# A minibinder against a Sordariales RNA helicase

The starting design is a 65-residue minibinder with three helices and a short strand, and it has no confident placement on its target, an RNA helicase from Sordariales (possibly just one domain of it).

Target sequence: MATKFPPQRLLSHQSIPTMVHHYYLFLNQRLKDAHLVHLCNEAQKASQTTAIFTRSVSETQRVSRLLNTLKIGVVSLQSDLSPSARAASLDKLRRKECYAIVTTDVTAAGLDPIPQVDRIINFSLTWKMNPEIYTQRISNISHVGNLGLAITFVTQ

Starting binder: ELEILFVIFRIMQYAAKNYKVVVDEEEFKEFFKRLKEKFKSKGASGKAIRFLEFMEKKFKELRKR

Co-folded model of the target and the binder:
């Protein structure tokens, strides 16, 4: 028989919204990869997970290769993954076998969304970028725990 | 390119209304310096350069509070 009452702690301190700081880095295009690598290393040292949003599948693949070559293990979310392959990839992030995920907005969305993360990095923006898409990306930041960071690369 | 600056301004305006916004001042100044130089080298009008300076000022105001 199921219990009638929820735990009394549902309204406790664990429901406090995460504060999010929004950083805008005005960068030369040539420096985006170096800043990304630094930020990913910093987050991993702090045991914090990061979602990296790119503008395209090809950019996702390039960034994933860069990070893996530099021994920064990442989950690359590609649109052609089977449901089971996608779930396995996302489980690596959930288990903290990898601390970063690289994806597009479209690939991140859907019935099996990416796990909540501690930080997001807007590595690239599209010409369609607007407050709604920005808010959707931020919604991937965990609502419980530490200070969340939203970092946006602004380039020419 | 001017369109993307407007998009970013709208996003920062939204963020500044609801959250804390942080910008590195040195990177910001260098970015706009290079952007203006790039526009001048391509023969941009004085009106376009003045728009970039207006946008730079608006971004500065947004960052303060």

All structures and effects on binding here are computed, and none has been tested experimentally. Each variant makes one or more swaps in the incumbent, the best binder so far, and is compared with it.

## The binder's first two helices

Ile11Asn, in the first helix, is predicted to be neutral. Neither version docks convincingly, so trading a hydrophobic side chain for a polar one says little about this position. The starting design remains the incumbent.

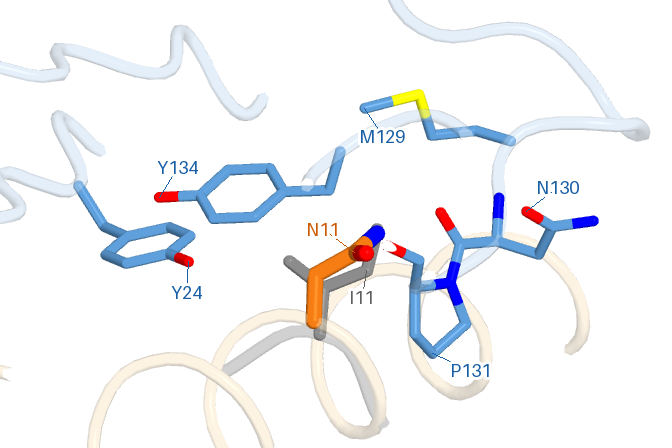
Ile11Asn near target Tyr24, Met129, Asn130, Pro131 and Tyr134, with the old side chain gray, the new one orange and the target's residues blue. Each close-up shows one of several predicted models, with close polar atoms joined by dashes; the description keeps to bonds found in a majority of the models.

Met12Gln with Ala15Val, in the same helix, gives a poorer predicted binder. One swap adds polarity and the other a branched side chain, but with no dependable pose before or after, contacts cannot explain the drop.

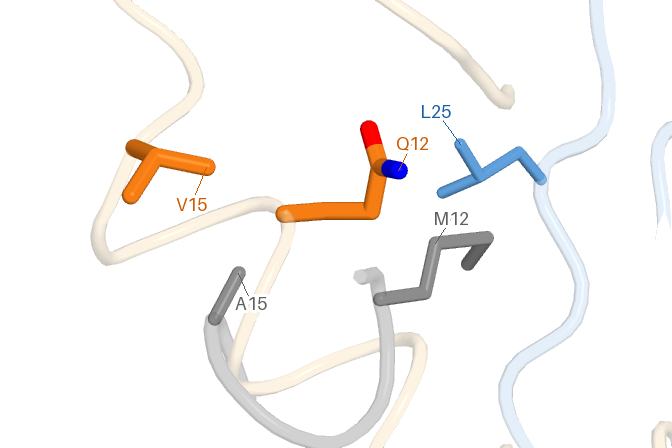
Met12Gln and Ala15Val near target Leu25, with the old binder superimposed on the new pose.

Phe28Met, in the second helix, is predicted to be strongly beneficial. The binder now settles into a defined position, with Met28 resting against target Phe26. A flexible, nonpolar methionine may fit beside that ring more easily than a second rigid ring does. This variant becomes the incumbent.

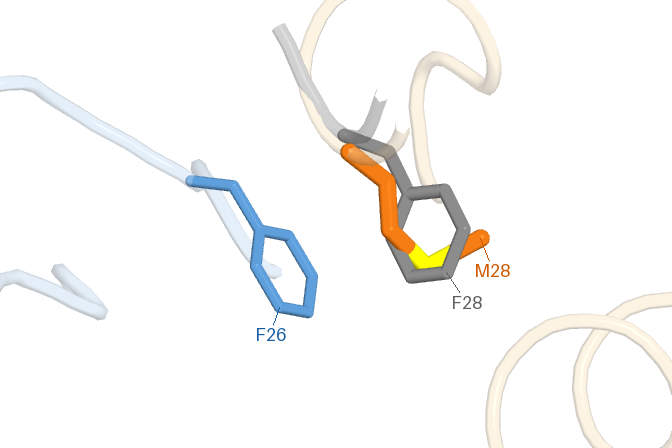
Phe28Met beside target Phe26.

Ile4Leu together with Arg34Trp scores far below the new incumbent. Binder Ile4 lies against target Leu125 and Thr126, while binder Arg34 sits near the like charge of target Arg30. Removing that repulsion might seem helpful, yet the variant has no reliable pose. Either the reshaped side chain at position 4 or the bulky tryptophan could be responsible.

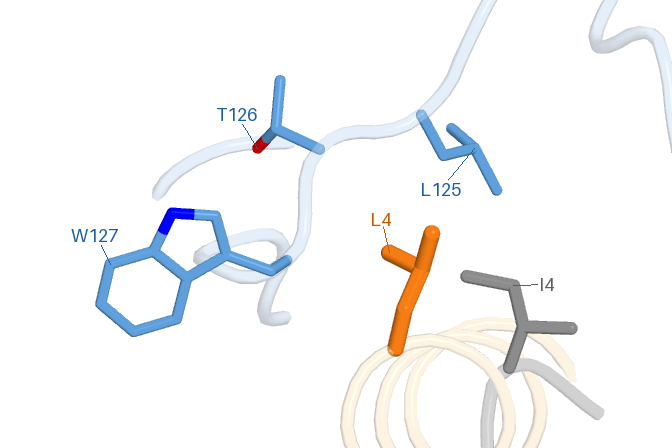
Ile4Leu beside target Leu125, Thr126 and Trp127.

## Around the target's His22, Tyr24 and Phe26

Met12Glu with Glu27Lys is predicted to be severely damaging. In the incumbent, Met12 packs against target Tyr24, and Glu27 only grazes target Leu25 and Phe26. The variant no longer docks with confidence. Pressing a carboxylate against an aromatic ring is a plausible cost, although the charge reversal at position 27 may also matter.

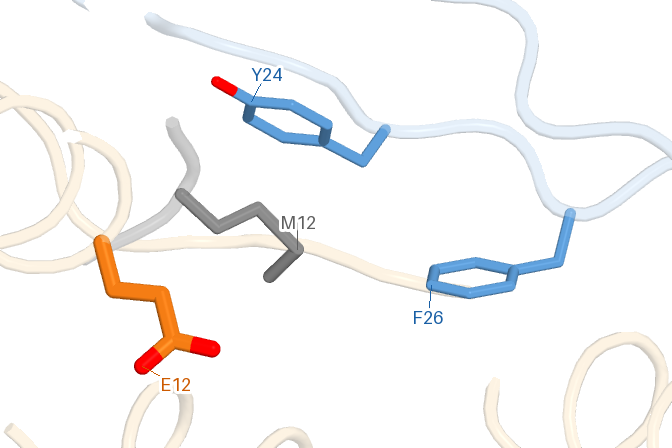
Met12Glu near target Tyr24 and Phe26, with the variant superimposed on the earlier design's pose.

Combining Ala15Leu and Phe59Met makes a much poorer predicted binder. The small Ala15 sits against target His22, and Phe59, from the binder's third helix, meets target Phe26. After the swaps the placement is uncertain. Leucine may be too large for its space, or the lost ring may have supported the fold and interface.

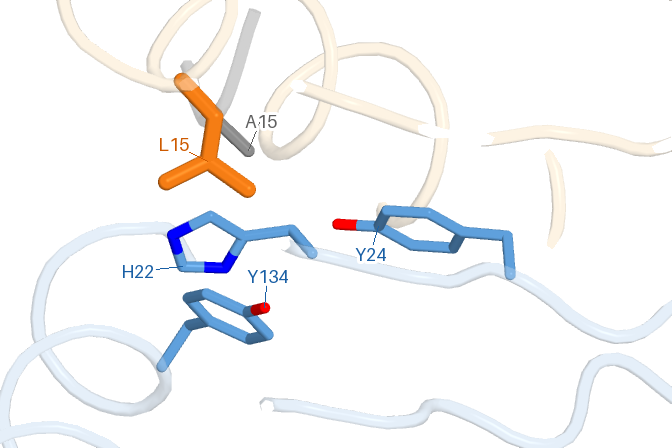
Ala15Leu near target His22, Tyr24 and Tyr134.

Val21Gln, in the binder's strand, is predicted to be highly deleterious. Val21 packs against target Tyr24, and this swap alone is enough to lose the defined pose. Valine is compact, nonpolar and well suited to strands, so the longer, polar glutamine probably compromises both the packing and the backbone's preferred shape.

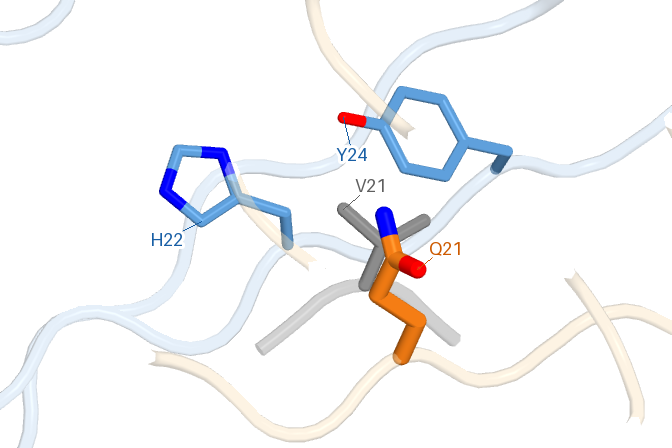
Val21Gln beside target His22 and Tyr24.

Glu27Trp, in the second helix, scores far below the incumbent. Where glutamate brushes target Leu25 and Phe26, tryptophan reaches target Leu27 and His35. Meanwhile, binder Ile4 loses its contact with target Thr126. The large ring may gain its new neighbours by shifting the binder, a reminder that added local packing need not improve the whole complex.

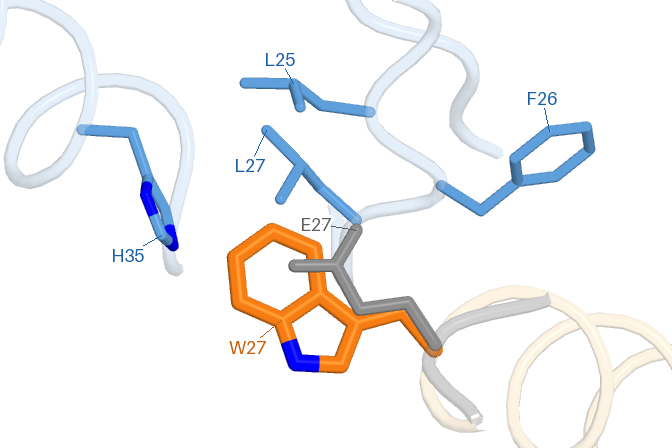
Glu27Trp among target Leu25, Phe26, Leu27 and His35.

## The paired strands and the target's C-terminus

Val22His with Phe31Trp yields a better predicted binder, and both swaps are carried forward. Binder Val22 already makes backbone hydrogen bonds with target His22 and Tyr24, pairing the two strands, and packs against target Tyr23. Histidine keeps all of this while also packing against and hydrogen bonding to target His21.

In the second helix, tryptophan retains the phenylalanine's contacts with target Phe26, Val154, Thr155 and Gln156, and adds target Leu27. It also forms hydrogen bonds with the backbone of target Leu27 and Val154, and through its own backbone with target Gln156. Elsewhere, binder Met12 gains target Phe26 and binder Ile8 loses target Leu125. Both new rings combine packing with polar bonding, which may explain the gain, but their shares cannot be separated here.

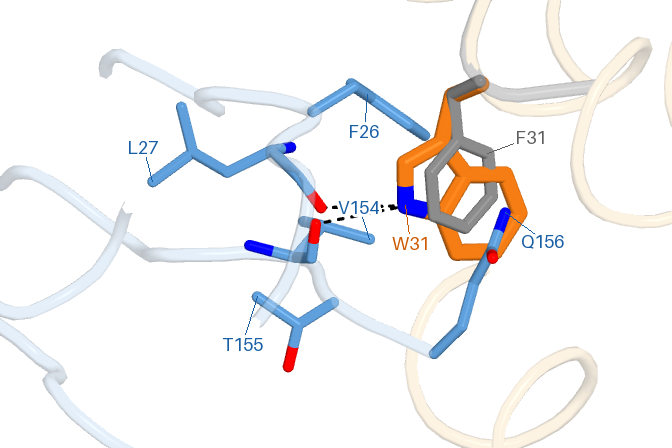
Phe31Trp among target Phe26, Leu27, Val154, Thr155 and Gln156.

Val21Leu plus Phe32Met is predicted to be very damaging. Leucine still lies against target Tyr24, while Met32 gives up the phenylalanine's faint contact with target Phe26. The surroundings rearrange: binder Ile11 gains target Leu125 and a backbone hydrogen bond to target Tyr24, and binder Tyr19 reaches target Val20, but binder Ala15 and Phe59 lose target Tyr24 and Phe26, respectively. The binder may be seated less well, through either swap.

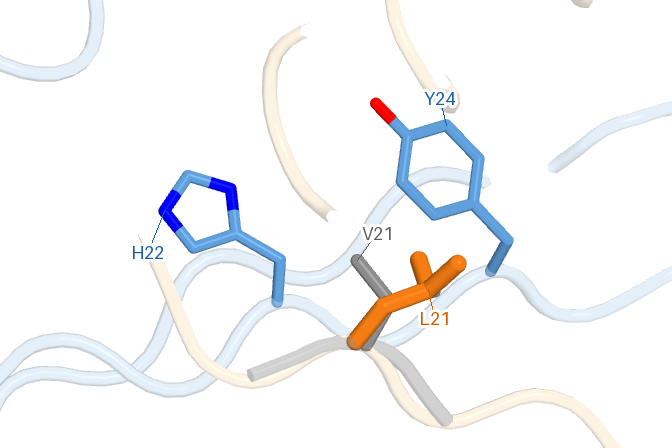
Val21Leu beside target His22 and Tyr24.

Ile4Tyr with Met12Ile is predicted to be tolerated, scoring about level with the incumbent, which stays. Tyrosine leaves target Thr126 to pack against target Thr155 and hydrogen bond to its backbone, apparently trading one anchor for another. Isoleucine preserves the methionine's contacts with target Tyr24 and Phe26, suggesting that position 12 accepts more than one nonpolar shape.

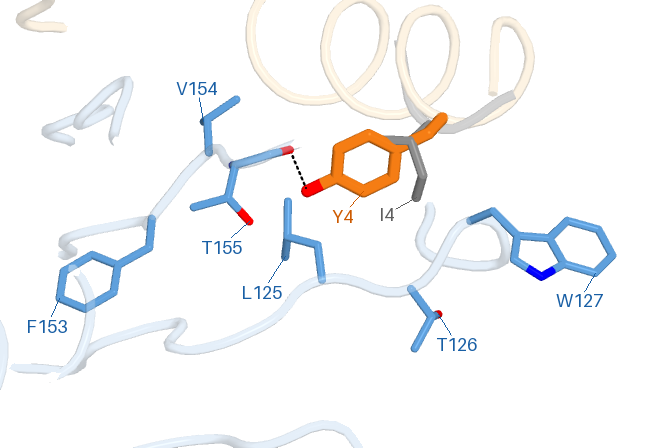
Ile4Tyr with target Leu125, Thr126, Trp127, Phe153, Val154 and Thr155.

The pair Trp31Met and Leu35Asp scores far below the incumbent. Methionine keeps only target Phe26 and Val154, giving up the rest of the tryptophan's packing and its hydrogen bonds. Asp35 still touches target Gln156, as leucine does, but brings a charge to that contact. Binder Ile8 regains target Leu125, evidently too little to compensate. Losing the broad indole ring is a likely cause, though aspartate is also unfavorable in helices.

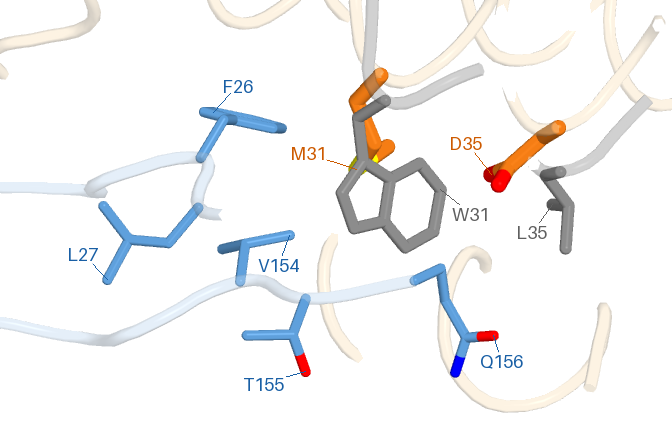
Trp31Met and Leu35Asp near target Phe26, Leu27, Val154, Thr155 and Gln156.

A variant combining Val21Gln, Glu27Ile and Leu35Thr is a far poorer predicted binder. Its pose is unreliable, leaving no assurance of Val21's former contact with target Tyr24, Leu35's with target Gln156, or Glu27's marginal ones. Val21Gln is already costly alone in an earlier incumbent, so it could account for this result without help from the other swaps.

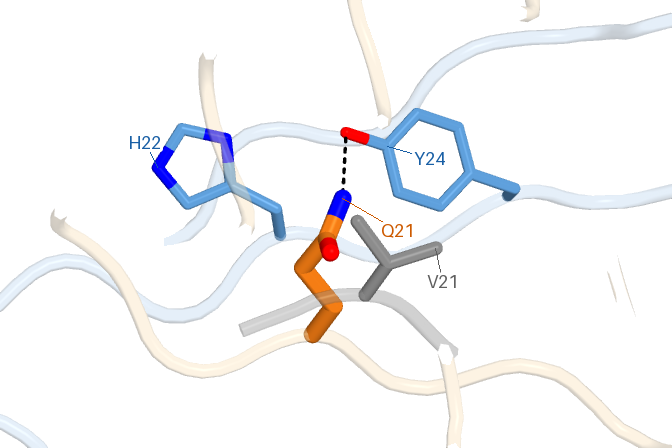
Val21Gln near target His22 and Tyr24.

His22Asn, in the binder's strand, is predicted to be strongly deleterious. Asparagine maintains the backbone pairing with target His22 and Tyr24 and still touches target Tyr23, but loses both the packing and the hydrogen bond with target His21. Binder Ile11 also parts from target Pro131. Since this swap comes alone, it shows that the side chain matters even when the strands stay paired. Histidine's reach and flat ring probably suit this spot better than a short amide.

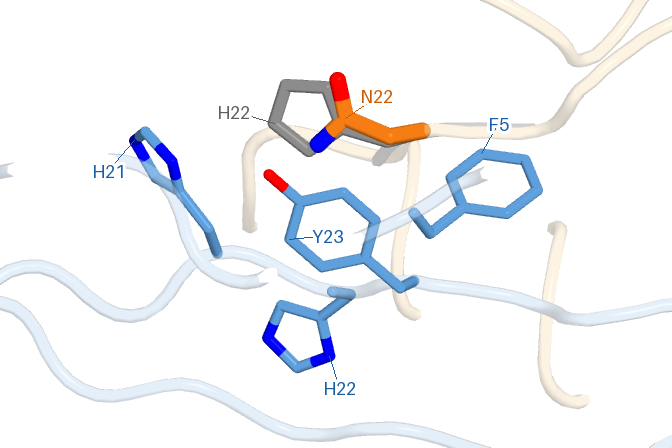
His22Asn with target Phe5, His21, His22 and Tyr23.

## The target's helix and the rim of the site

Together, Tyr14Leu, Trp31Ala and Arg34Thr are predicted to be severely damaging. Binder Tyr14 packs against Pro131 and Tyr134 of the target's helix and hydrogen bonds to target Thr135. Trp31 anchors the binder by the target's C-terminus, whereas Arg34 only skims target Asn28 and Gln156. The variant has no trustworthy placement, plausibly because two aromatic anchors disappear at once, though no single swap can be blamed.

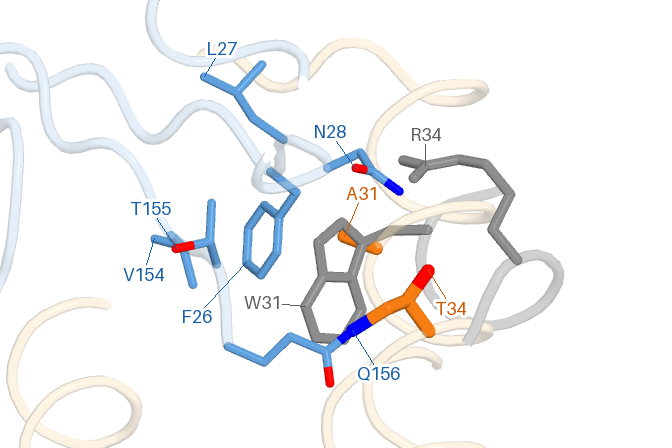
Trp31Ala and Arg34Thr near target Phe26, Leu27, Asn28, Val154, Thr155 and Gln156.

Lys20Arg with Phe59Tyr scores below the incumbent. Both swaps are conservative: Arg20 keeps the packing against target His21 and the backbone bond to target His22, and Tyr59 stays against target Phe26. Binder Ile11 loses target Pro131, but the contacts at the swapped positions do not explain the decline.

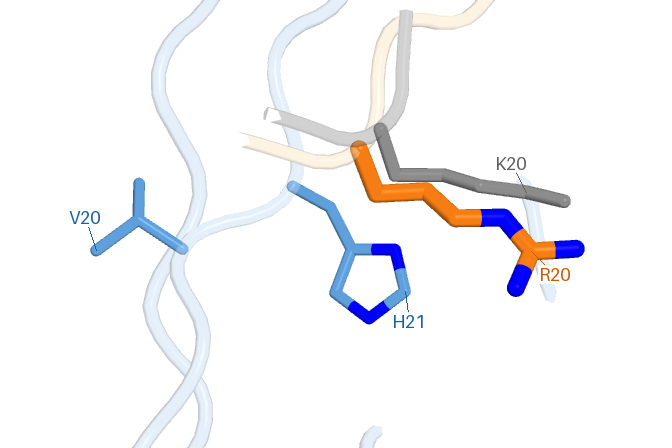
Lys20Arg beside target Val20 and His21.

Glu3Trp with Met12Arg gives a much poorer predicted binder. Glu3 has only a glancing contact with target Trp127, while Met12 lies against target Tyr24 and Phe26. The variant loses its defined pose. A charge at position 12 is again a reasonable suspect, although the bulky tryptophan is not tested alone.

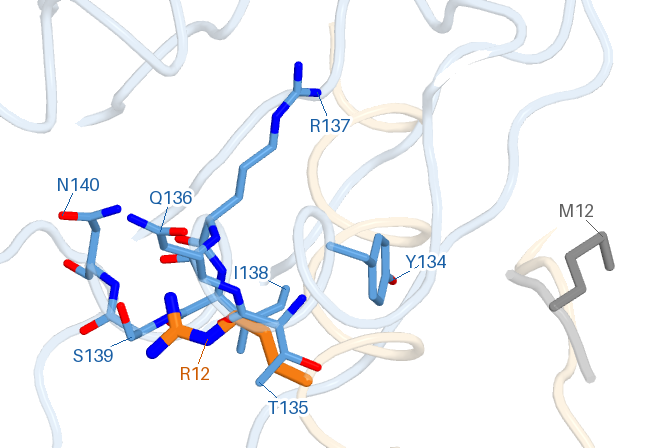
Met12Arg near the target stretch from Tyr134 to Asn140, with the variant superimposed on the earlier design's pose.

Glu3Arg is predicted to be neutral, so the incumbent stands. Arginine packs against target Trp127 more fully than glutamate does, as its long chain and flat charged group allow. That this brings no clear gain, even with the charge reversed, suggests a peripheral position.

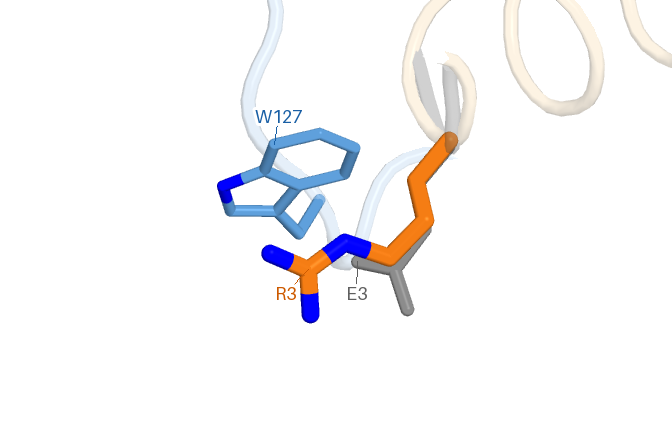
Glu3Arg beside target Trp127.

The combination of Glu1Asp, Ile8Leu and Tyr19Gly is predicted to be advantageous and becomes the incumbent. Neither acid at position 1 makes a lasting target contact. In the first helix, Ile8 packs only against target Val154, whereas leucine also reaches target Tyr24, Phe26 and Leu125. In the loop before the strand, glycine replaces the tyrosine's packing against target His22 with light contacts to target Met19, Val20 and His22.

Binder Lys20 gains a backbone hydrogen bond with target Val20, and binder Arg10 and Tyr14 gain packing against target Pro131 and Thr135, respectively. Binder Met12 and Phe59 both lose target Phe26. Leucine may fill the hydrophobic patch better, and glycine's flexibility may let the strand pairing extend, but neither effect is isolated.

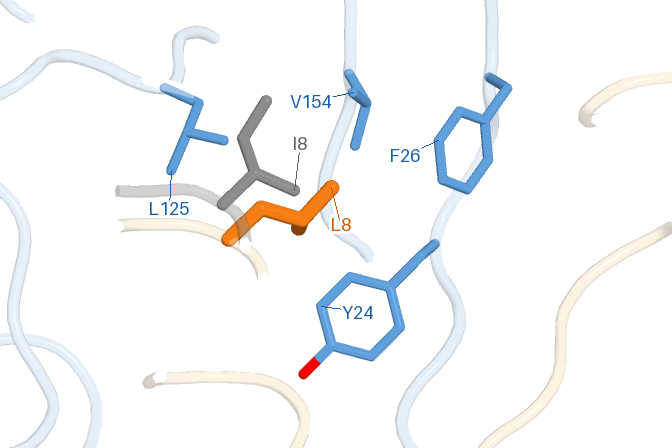
Ile8Leu among target Tyr24, Phe26, Leu125 and Val154.

## The interface as a whole

This last incumbent is the best design overall, carrying Glu1Asp, Ile8Leu, Tyr19Gly, Val22His, Phe28Met and Phe31Trp. It is a far better predicted binder than the starting design, and its modeled interface is confident.

Final binder: DLEILFVLFRIMQYAAKNGKVHVDEEEMKEWFKRLKEKFKSKGASGKAIRFLEFMEKKFKELRKR

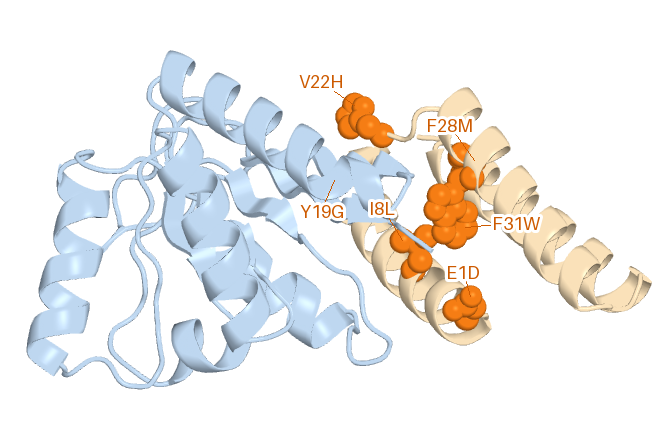
The whole final complex, with the target pale blue, the binder pale orange and the side chains that differ from the start as orange spheres.

The predictions favor a binder that covers the target's hydrophobic patch of Tyr24, Phe26, Leu125 and Val154 with medium-sized nonpolar side chains. Binder Leu8 spans the patch, Met12 and Val21 meet target Tyr24, and Val23 reaches both aromatic rings. Met28, against target Phe26, is the one swap shown to give a large predicted gain alone. Binder Ile4, Val7 and Ile11 extend this surface across the target loop from Leu125 to Asn130.

Around that center, the models favor backbone pairing of binder positions 20 and 22 with the target strand from Val20 to Tyr24, and rings that both pack and hydrogen bond. These are binder His22 against target His21, Trp31 against the target's C-terminal residues, and Tyr14 against target Tyr134 and Thr135. A small Ala15 and a nonpolar Leu35 complete the arrangement.

The clearest things to avoid, each predicted to be costly alone, are glutamine at binder position 21, asparagine at 22 and tryptophan at 27. With less certainty, because the swaps come in combination, the predictions also disfavor polar or charged residues at 12, larger ones at 15 and smaller ones at 31.